The binder covers one face of the β-sheet of small ribosomal subunit protein bS6 from Chloroflexota, a largely hydrophobic surface bordered by charged side chains and an exposed strand edge. It is a 73-residue minibinder that lays its first helix across the sheet, brings its third helix alongside, and runs a short strand along the edge. All structures and effects on binding described here are inferred by computation, and none has been measured.

Target sequence: MRVRNYELMYIIDPRAGGDEEYAAITDRVNGFITSAGATIADGEPLAPTGRRKLAYPIRHNSQDLTEGFYVFSQFQAEPQQIRVIERDIKLTESIMRYLLTVNE

Starting binder: QEESLLEKIMRMIAYMEITDELLAEGVSDEEAKKRIKERLKGYSPKIIRRGFKIFRAARRGNATGTVEDDDDQ

Predicted starting complex, target first:
Amino acid sequence: MRVRNYELMYIIDPRAGGDEEYAAITDRVNGFITSAGATIADGEPLAPTGRRKLAYPIRHNSQDLTEGFYVFSQFQAEPQQIRVIERDIKLTESIMRYLLTVNE
Amino acid sequence: QEESLLEKIMRMIAYMEITDELLAEGVSDEEAKKRIKERLKGYSPKIIRRGFKIFRAARRGNATGTVEDDDDQ
Repeated sequence: MRVRNYELMYIIDPRAGGDEEYAAITDRVNGFITSAGATIADGEPLAPTGRRKLAYPIRHNSQDLTEGFYVFSQFQAEPQQIRVIERDIKLTESIMRYLLTVNE
Repeated sequence: QEESLLEKIMRMIAYMEITDELLAEGVSDEEAKKRIKERLKGYSPKIIRRGFKIFRAARRGNATGTVEDDDDQ
């Protein structure tokens, strides 16, 4: 198995709360990554401060939302670890949408 | 030159936005390729191809969070 660089963007439900709740969810996702054995890359994402208008509404918890709080993360992981991380993200209700890609 | 942190963020946002837009409109593959190439103008062909793969995976109902390693095209 091969360690690879991954990029993760996820969108937090803006109704989850204020900056404290966004930080809590971000910390929880970072915990998913490190608990799986992956290594978070250095650097501050620029997007965590950005509520952004969505190109199209996202239906979440029976509501159509037009905004979201974007968080970007980079980490190094093996494919087995990615499966665990992705599962944990999918189970996090406050995360409306995510995209996880390999960066070679 | 190396992709900056901001460029990576904007690329990921672009992937997500164009995918959701195209799914809502129900466009053909031909139109999707054109629109994705436009949205990602200035990026490498590899990044543009990945954008289209992300769109197709999402349309098929596959998890939109993971793109298989397919750089042999």

Each round modifies the working design, the best so far, and is compared with it.

Round 1 makes Arg11→Thr + Glu21→Asp + Val67→Thr. In the starting binder, Arg11 forms a salt bridge with target Glu7, Glu21 rests on target Tyr56, and Val67 grazes the target's edge strand. The variant ranks lower. Neither shortened helix residue keeps a steady contact, and Thr67 only brushes target Ile82. Lost reach may be the cause, although binder Lys8 takes over the salt bridge and no change is tested alone.

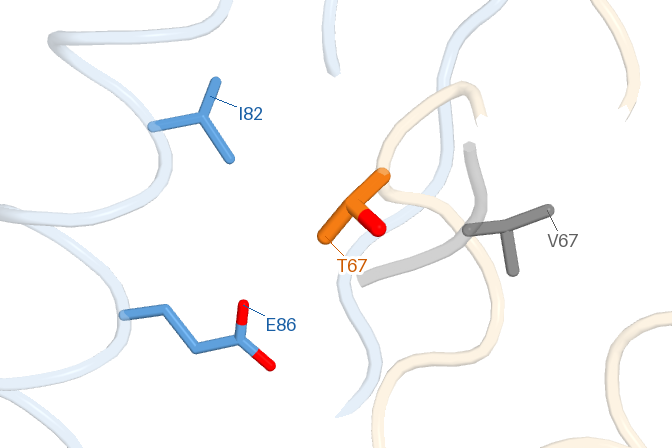
Val67→Thr near target Ile82 and Glu86, with the old binder laid onto the new pose, the old side chain gray, the new one orange and target residues blue. These views use one predicted model apiece and draw its polar contacts as dashes; the description keeps to bonds found in a majority of the models.

Round 2 tries Leu5→Trp + Met12→Tyr + Ala63→Glu. On the first helix, Leu5 touches target Phe72, and Met12 sits among target Glu7, Leu8, Met9, Phe72 and Leu99. Loop residue Ala63 skims target Tyr98. The result is expected to be a much weaker binder. Trp5 adds target Glu44, Glu63 stays peripheral, and Tyr12 hydrogen-bonds to target Glu7 and Thr101 while losing Leu8. A rigid ring may fit poorly where flexible methionine lay, though the other changes could contribute.

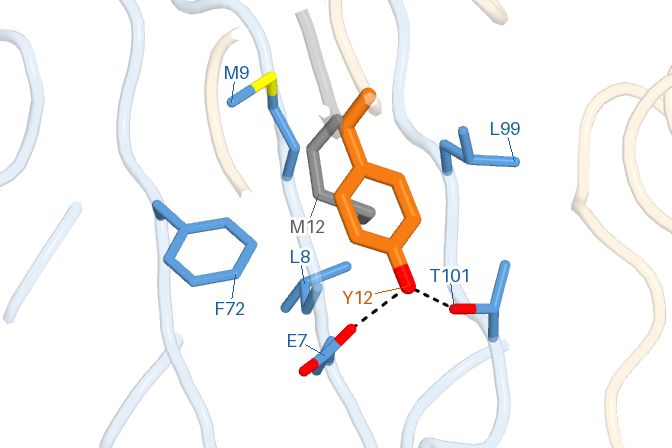
Met12→Tyr among target Glu7, Leu8, Met9, Phe72, Leu99 and Thr101.

Round 3 is Asp71→Glu, at a tail position with no lasting target contact. The predicted effect is neutral. Glu71 also finds no partner, and a hydrogen bond from binder Thr66 to target Glu86 disappears at no apparent cost.

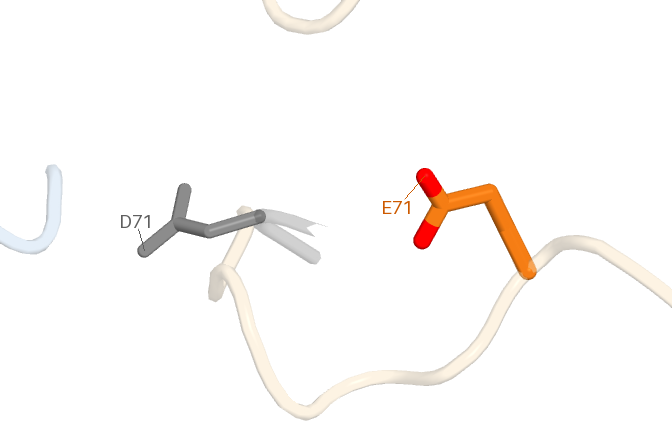
Asp71→Glu, with the old binder laid onto the new pose and no target residue close enough to draw.

Round 4 combines Ile9→Arg + Met10→Lys + Asp69→Ile. Of these, only Ile9, on the first helix, engages the target, at its Phe72. This design ranks lower. Arg9 keeps that contact and hydrogen-bonds to the backbone of target Ala47, while Lys10 and Ile69 stay unengaged. Binder Leu5 and Lys8 stop packing against target Phe72, so the new charge may disturb the nonpolar cluster around that ring.

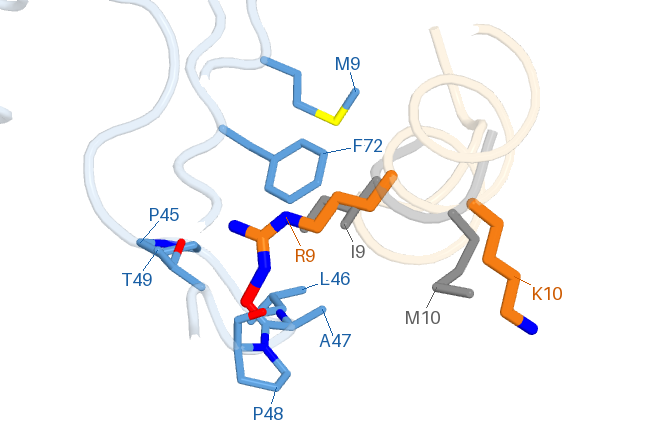
Ile9→Arg + Met10→Lys near target Met9, Leu46, Ala47 and Phe72.

Round 5 tests Met12→Leu, at the helix position that reaches target Glu7, Leu8, Met9, Phe72 and Leu99. The ranking is essentially unchanged. Leu12 retains target Glu7, Met9 and Phe72, which suggests that an aliphatic side chain can serve here without making every contact methionine does.

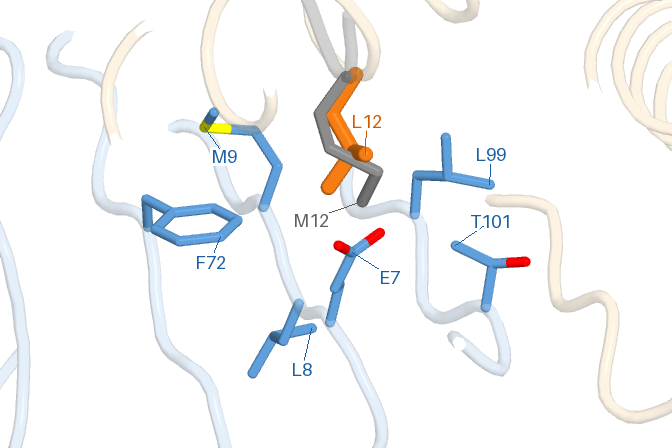
Met12→Leu among target Glu7, Leu8, Met9, Phe72, Leu99 and Thr101.

Round 6 introduces Ala63→Gly + Thr64→Asn + Asp69→Ser, in the loops flanking the binder's strand. Ala63 lightly touches target Tyr98, Thr64 skims target Arg97 through Leu99, and Asp69 has no steady partner. The predicted effect is positive, and this becomes the working design. Asn64 settles against target Arg97 and Tyr98 and hydrogen-bonds to the latter's backbone, Ser69 bonds to target Arg4, and Gly63 stays marginal. Binder Gly65 also gains backbone pairing with target Tyr98. Together, the changes appear to seat the strand more fully along the sheet's edge.

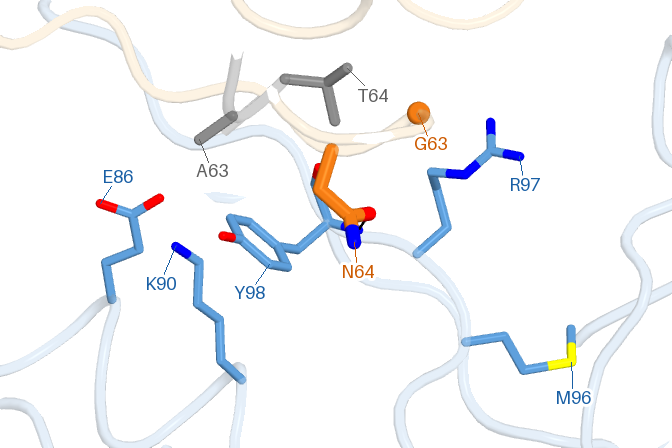
Ala63→Gly + Thr64→Asn near target Glu86, Met96, Arg97 and Tyr98.

Round 7 makes Lys46→Asp + Arg50→Trp + Asp70→Phe. From the third helix, Arg50 hydrogen-bonds to target Asn103 and the backbone of target Val102. Binder Lys46 and Asp70 both brush target Glu104. The variant is expected to be a weaker binder. Trp50 leans on target Val102 without those bonds, and Asp46 and Phe70 hold no contact. Losing arginine's hydrogen-bond donors is a plausible cause, as is adding an acid near the target's acidic C-terminus.

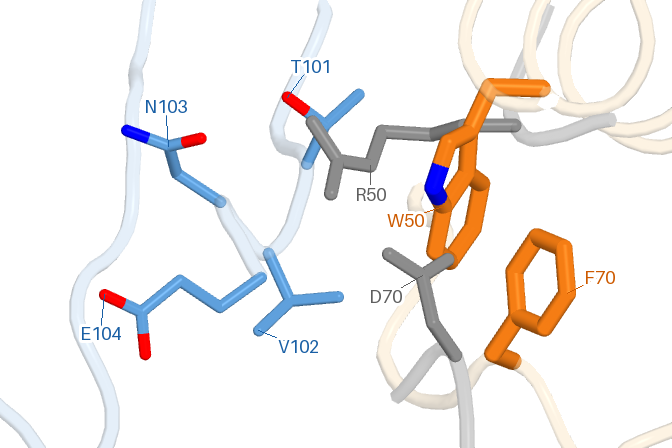
Arg50→Trp + Asp70→Phe beside target Thr101, Val102, Asn103 and Glu104.

In round 8, Ser69→Phe replaces the tail residue that hydrogen-bonds to target Arg4. The design ranks about level, so serine stays. Phe69 lies against target Tyr6, Ile82 and Val102, and backbone pairing shifts from binder Gly65 to its neighbours. The new hydrophobic packing may roughly offset what is lost.

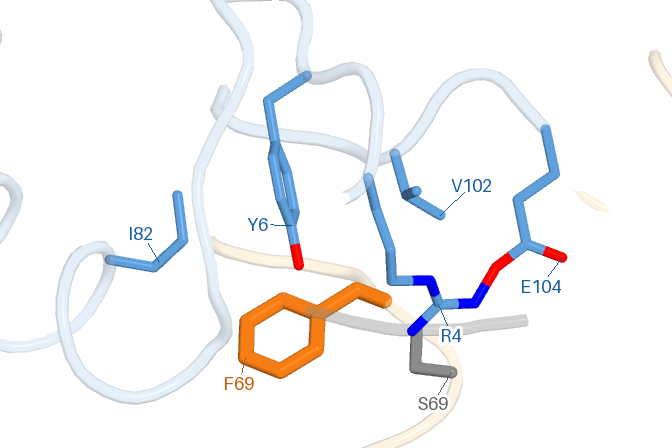
Ser69→Phe near target Arg4, Tyr6, Ile82 and Val102.

Round 9 brings Met12→Tyr + Gly63→Trp + Val67→Met. Met12's site now also includes target Thr101, Gly63 grazes target Arg97, and Val67 pairs with the backbone of target Leu100 and Val102 while touching target Thr101. The predicted effect is strongly negative. Tyr12 again bonds to target Glu7 and Thr101. Trp63 lies on target Arg97 and Tyr98 and pairs with target Leu100, but Met67 loses its pairing. The parallel with round 2 casts suspicion on tyrosine, although the rearranged strand could matter as much.

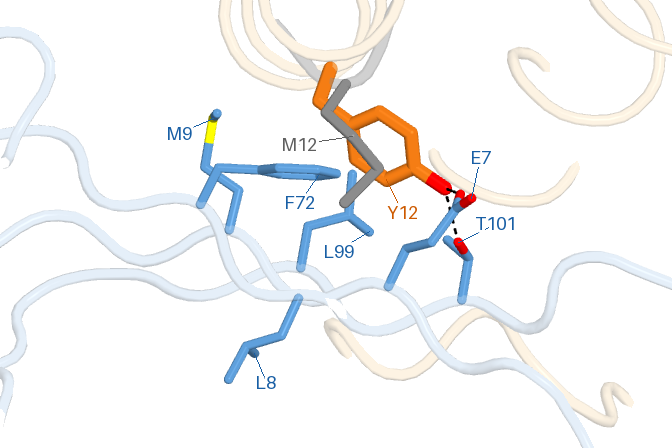
Met12→Tyr with target Glu7, Met9, Phe72, Leu99 and Thr101 around it.

Round 10 is Met16→Leu, one helical turn beyond Met12, where methionine touches target Met9, Ile11, Arg97, Tyr98 and Leu99. Binding is expected to be about the same, and the change is not kept. Leu16 meets target Met9, Tyr70 and Leu99, apparently covering enough of the hydrophobic patch.

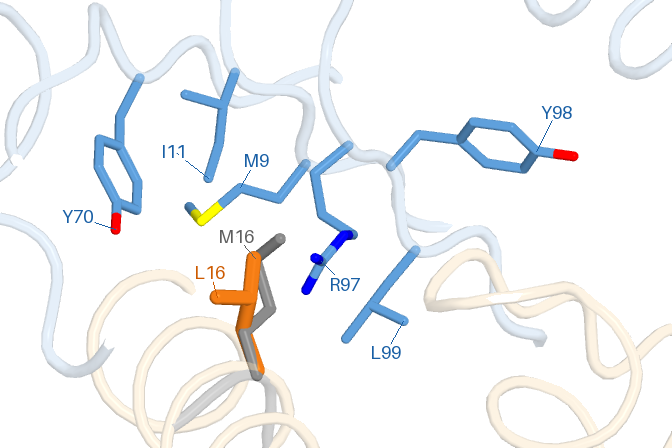
Met16→Leu among target Met9, Ile11, Tyr70, Arg97, Tyr98 and Leu99.

Round 11 tries Ile54→Leu + Gly65→Ile + Asp70→Met. Ile54, on the third helix, contacts target Leu99 and Thr101, Gly65 pairs with target Tyr98 and Leu100, and Asp70 skims target Val102 and Glu104. The variant ranks far lower. Leu54 and Ile65 preserve their predecessors' contacts, Ile65 adds target Leu99, and Met70 has no partner. Further along, binder Val67 loses target Thr101, and binder Glu68 loses target Tyr6 and Arg83. A bulky residue at 65 may displace the chain beyond it, but the round does not separate the changes.

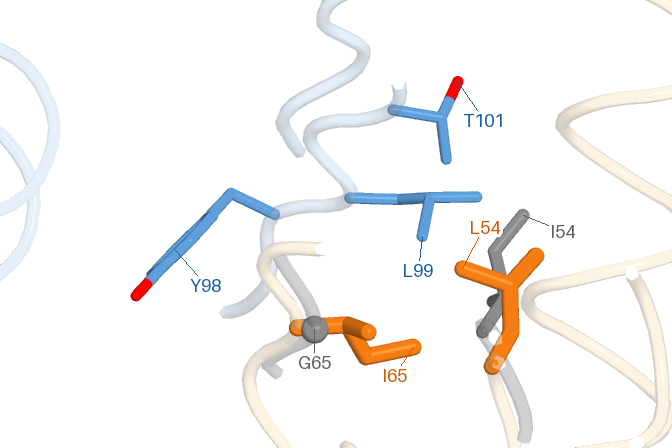
Ile54→Leu + Gly65→Ile beside target Tyr98, Leu99 and Thr101.

Round 12, Asn64→Thr, restores the starting residue where asparagine contacts target Arg97 and Tyr98 and bonds to the latter's backbone. The predicted effect is negative. Thr64 makes only glancing contact with target Met96 through Tyr98, and strand pairing moves from binder Gly65 to Thr66. This isolated reversal supports a role for Asn64 in round 6, probably because its amide reaches a backbone group that threonine's shorter side chain misses.

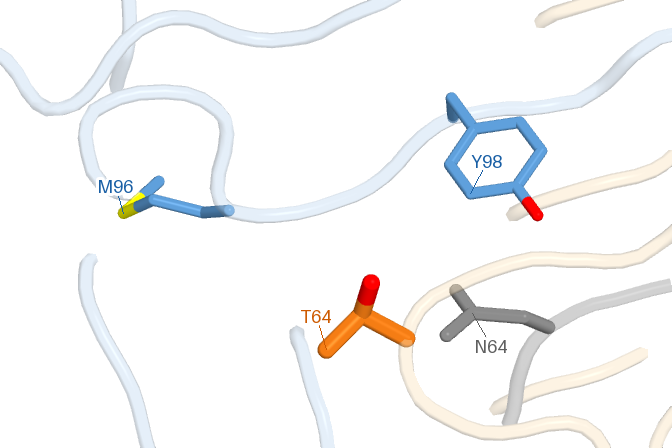
Asn64→Thr near target Met96 and Tyr98, with the old binder laid onto the new pose.

Round 13 applies Met12→Ile at the site lined by target Glu7, Leu8, Met9, Phe72, Leu99 and Thr101. This is expected to be a weaker binder. Ile12 loses target Leu8 and Thr101, and binder Gly65 loses its backbone pairing. Leucine also shed contacts, on the earlier working design, without penalty, so shape may be the issue: isoleucine branches next to the backbone and could alter how the helix sits.

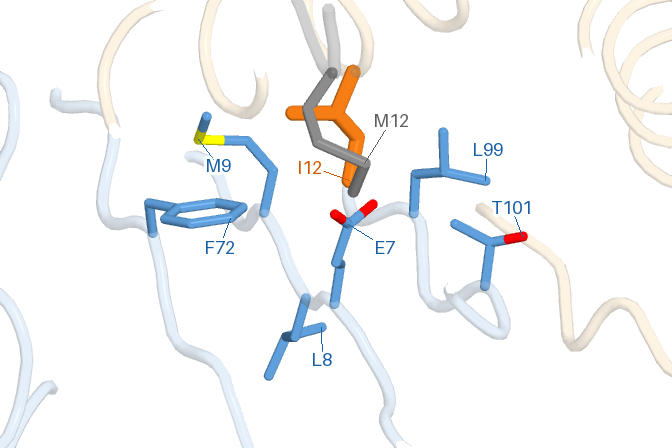
Met12→Ile among target Glu7, Leu8, Met9, Phe72, Leu99 and Thr101.

Round 14 makes Ile54→Arg, where the third helix rests on target Leu99 and Thr101. The design ranks much lower. Arg54 touches the same residues, but binder Arg50 and Asn64 lose their hydrogen bonds to the target's backbone. A long, charged side chain is probably costly to bury here and may unsettle its neighbours.

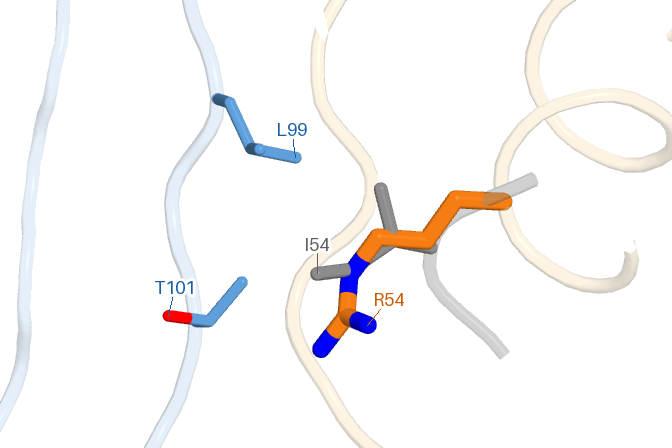
Ile54→Arg against target Leu99 and Thr101.

Round 15 tests Gly65→Ala, at the strand residue whose backbone pairs with target Tyr98 and Leu100. The result is expected to be a stronger binder and becomes the working design. Ala65 makes the same bonds, so the contacts do not explain the gain. A methyl group may restrain the flexible backbone without the crowding suspected for isoleucine.

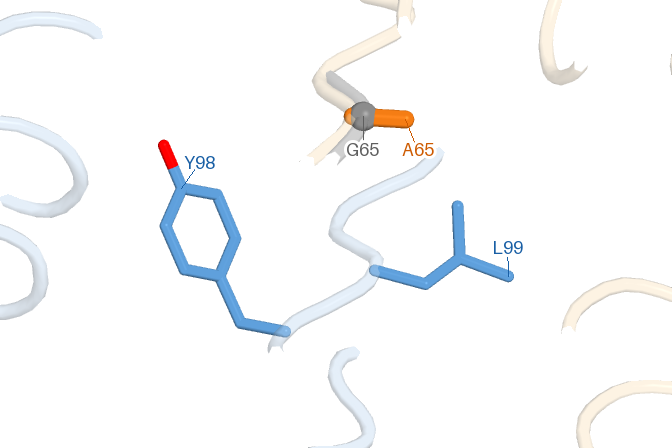
Gly65→Ala beside target Tyr98 and Leu99.

Round 16 is Asp20→Glu, at a first-helix residue that forms a salt bridge with target Arg97. The ranking hardly moves, and aspartate stays. Glu20 makes the same bridge, suggesting that either side-chain length can deliver the charge.

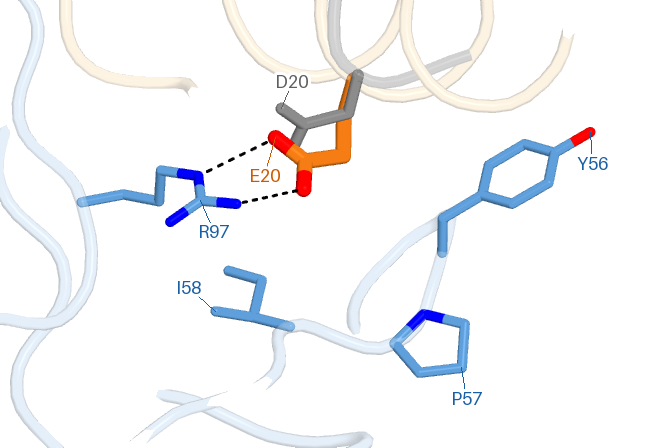
Asp20→Glu near target Tyr56, Pro57, Ile58 and Arg97.

The best design overall is that of round 15, which carries Ala63→Gly + Thr64→Asn + Gly65→Ala + Asp69→Ser. It ranks far higher than the starting binder, and its interface is predicted with confidence.

Final binder: QEESLLEKIMRMIAYMEITDELLAEGVSDEEAKKRIKERLKGYSPKIIRRGFKIFRAARRGNGNATVESDDDQ

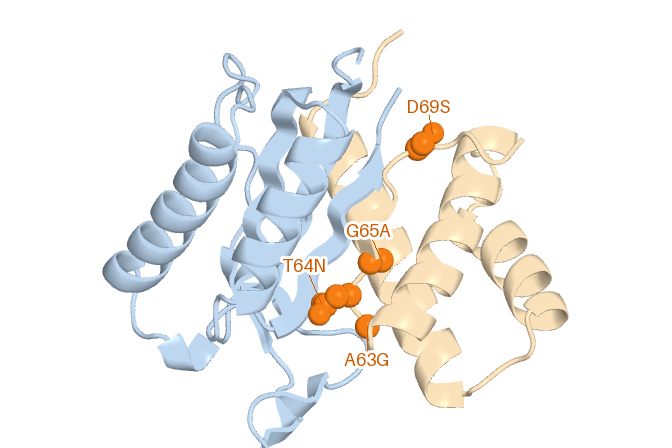
The final complex, with the target pale blue, the binder pale orange and the side chains that differ from the start as orange spheres.

The predictions favor a binder that covers the sheet's hydrophobic face and extends its edge. On the face, binder Leu5, Ile9, Met12, Ile13 and Met16 together cover target Phe72, Met9 and Leu99. Methionine or leucine suits binder positions 12 and 16, and position 54 favors a nonpolar residue such as isoleucine. Around this core, binder Arg11, Glu17, Asp20 and Glu68 meet opposite charges on target Glu7, Arg52, Arg97 and Arg83, respectively, and binder Arg50 bonds to the backbone of target Val102.

Along the edge, where the predicted gains arise, they favor asparagine at binder position 64, alanine at 65, and a strand in which Ala65 and Val67 pair with target Tyr98, Leu100 and Val102. The binder's tail is more permissive, accepting serine or phenylalanine at 69 and either acid at 71. The clearest things to avoid are isoleucine at 12 and arginine at 54. Tyrosine at 12, arginine at 9, tryptophan at 50 and a bulky residue at 65 are also suspect, though each appears only alongside other changes.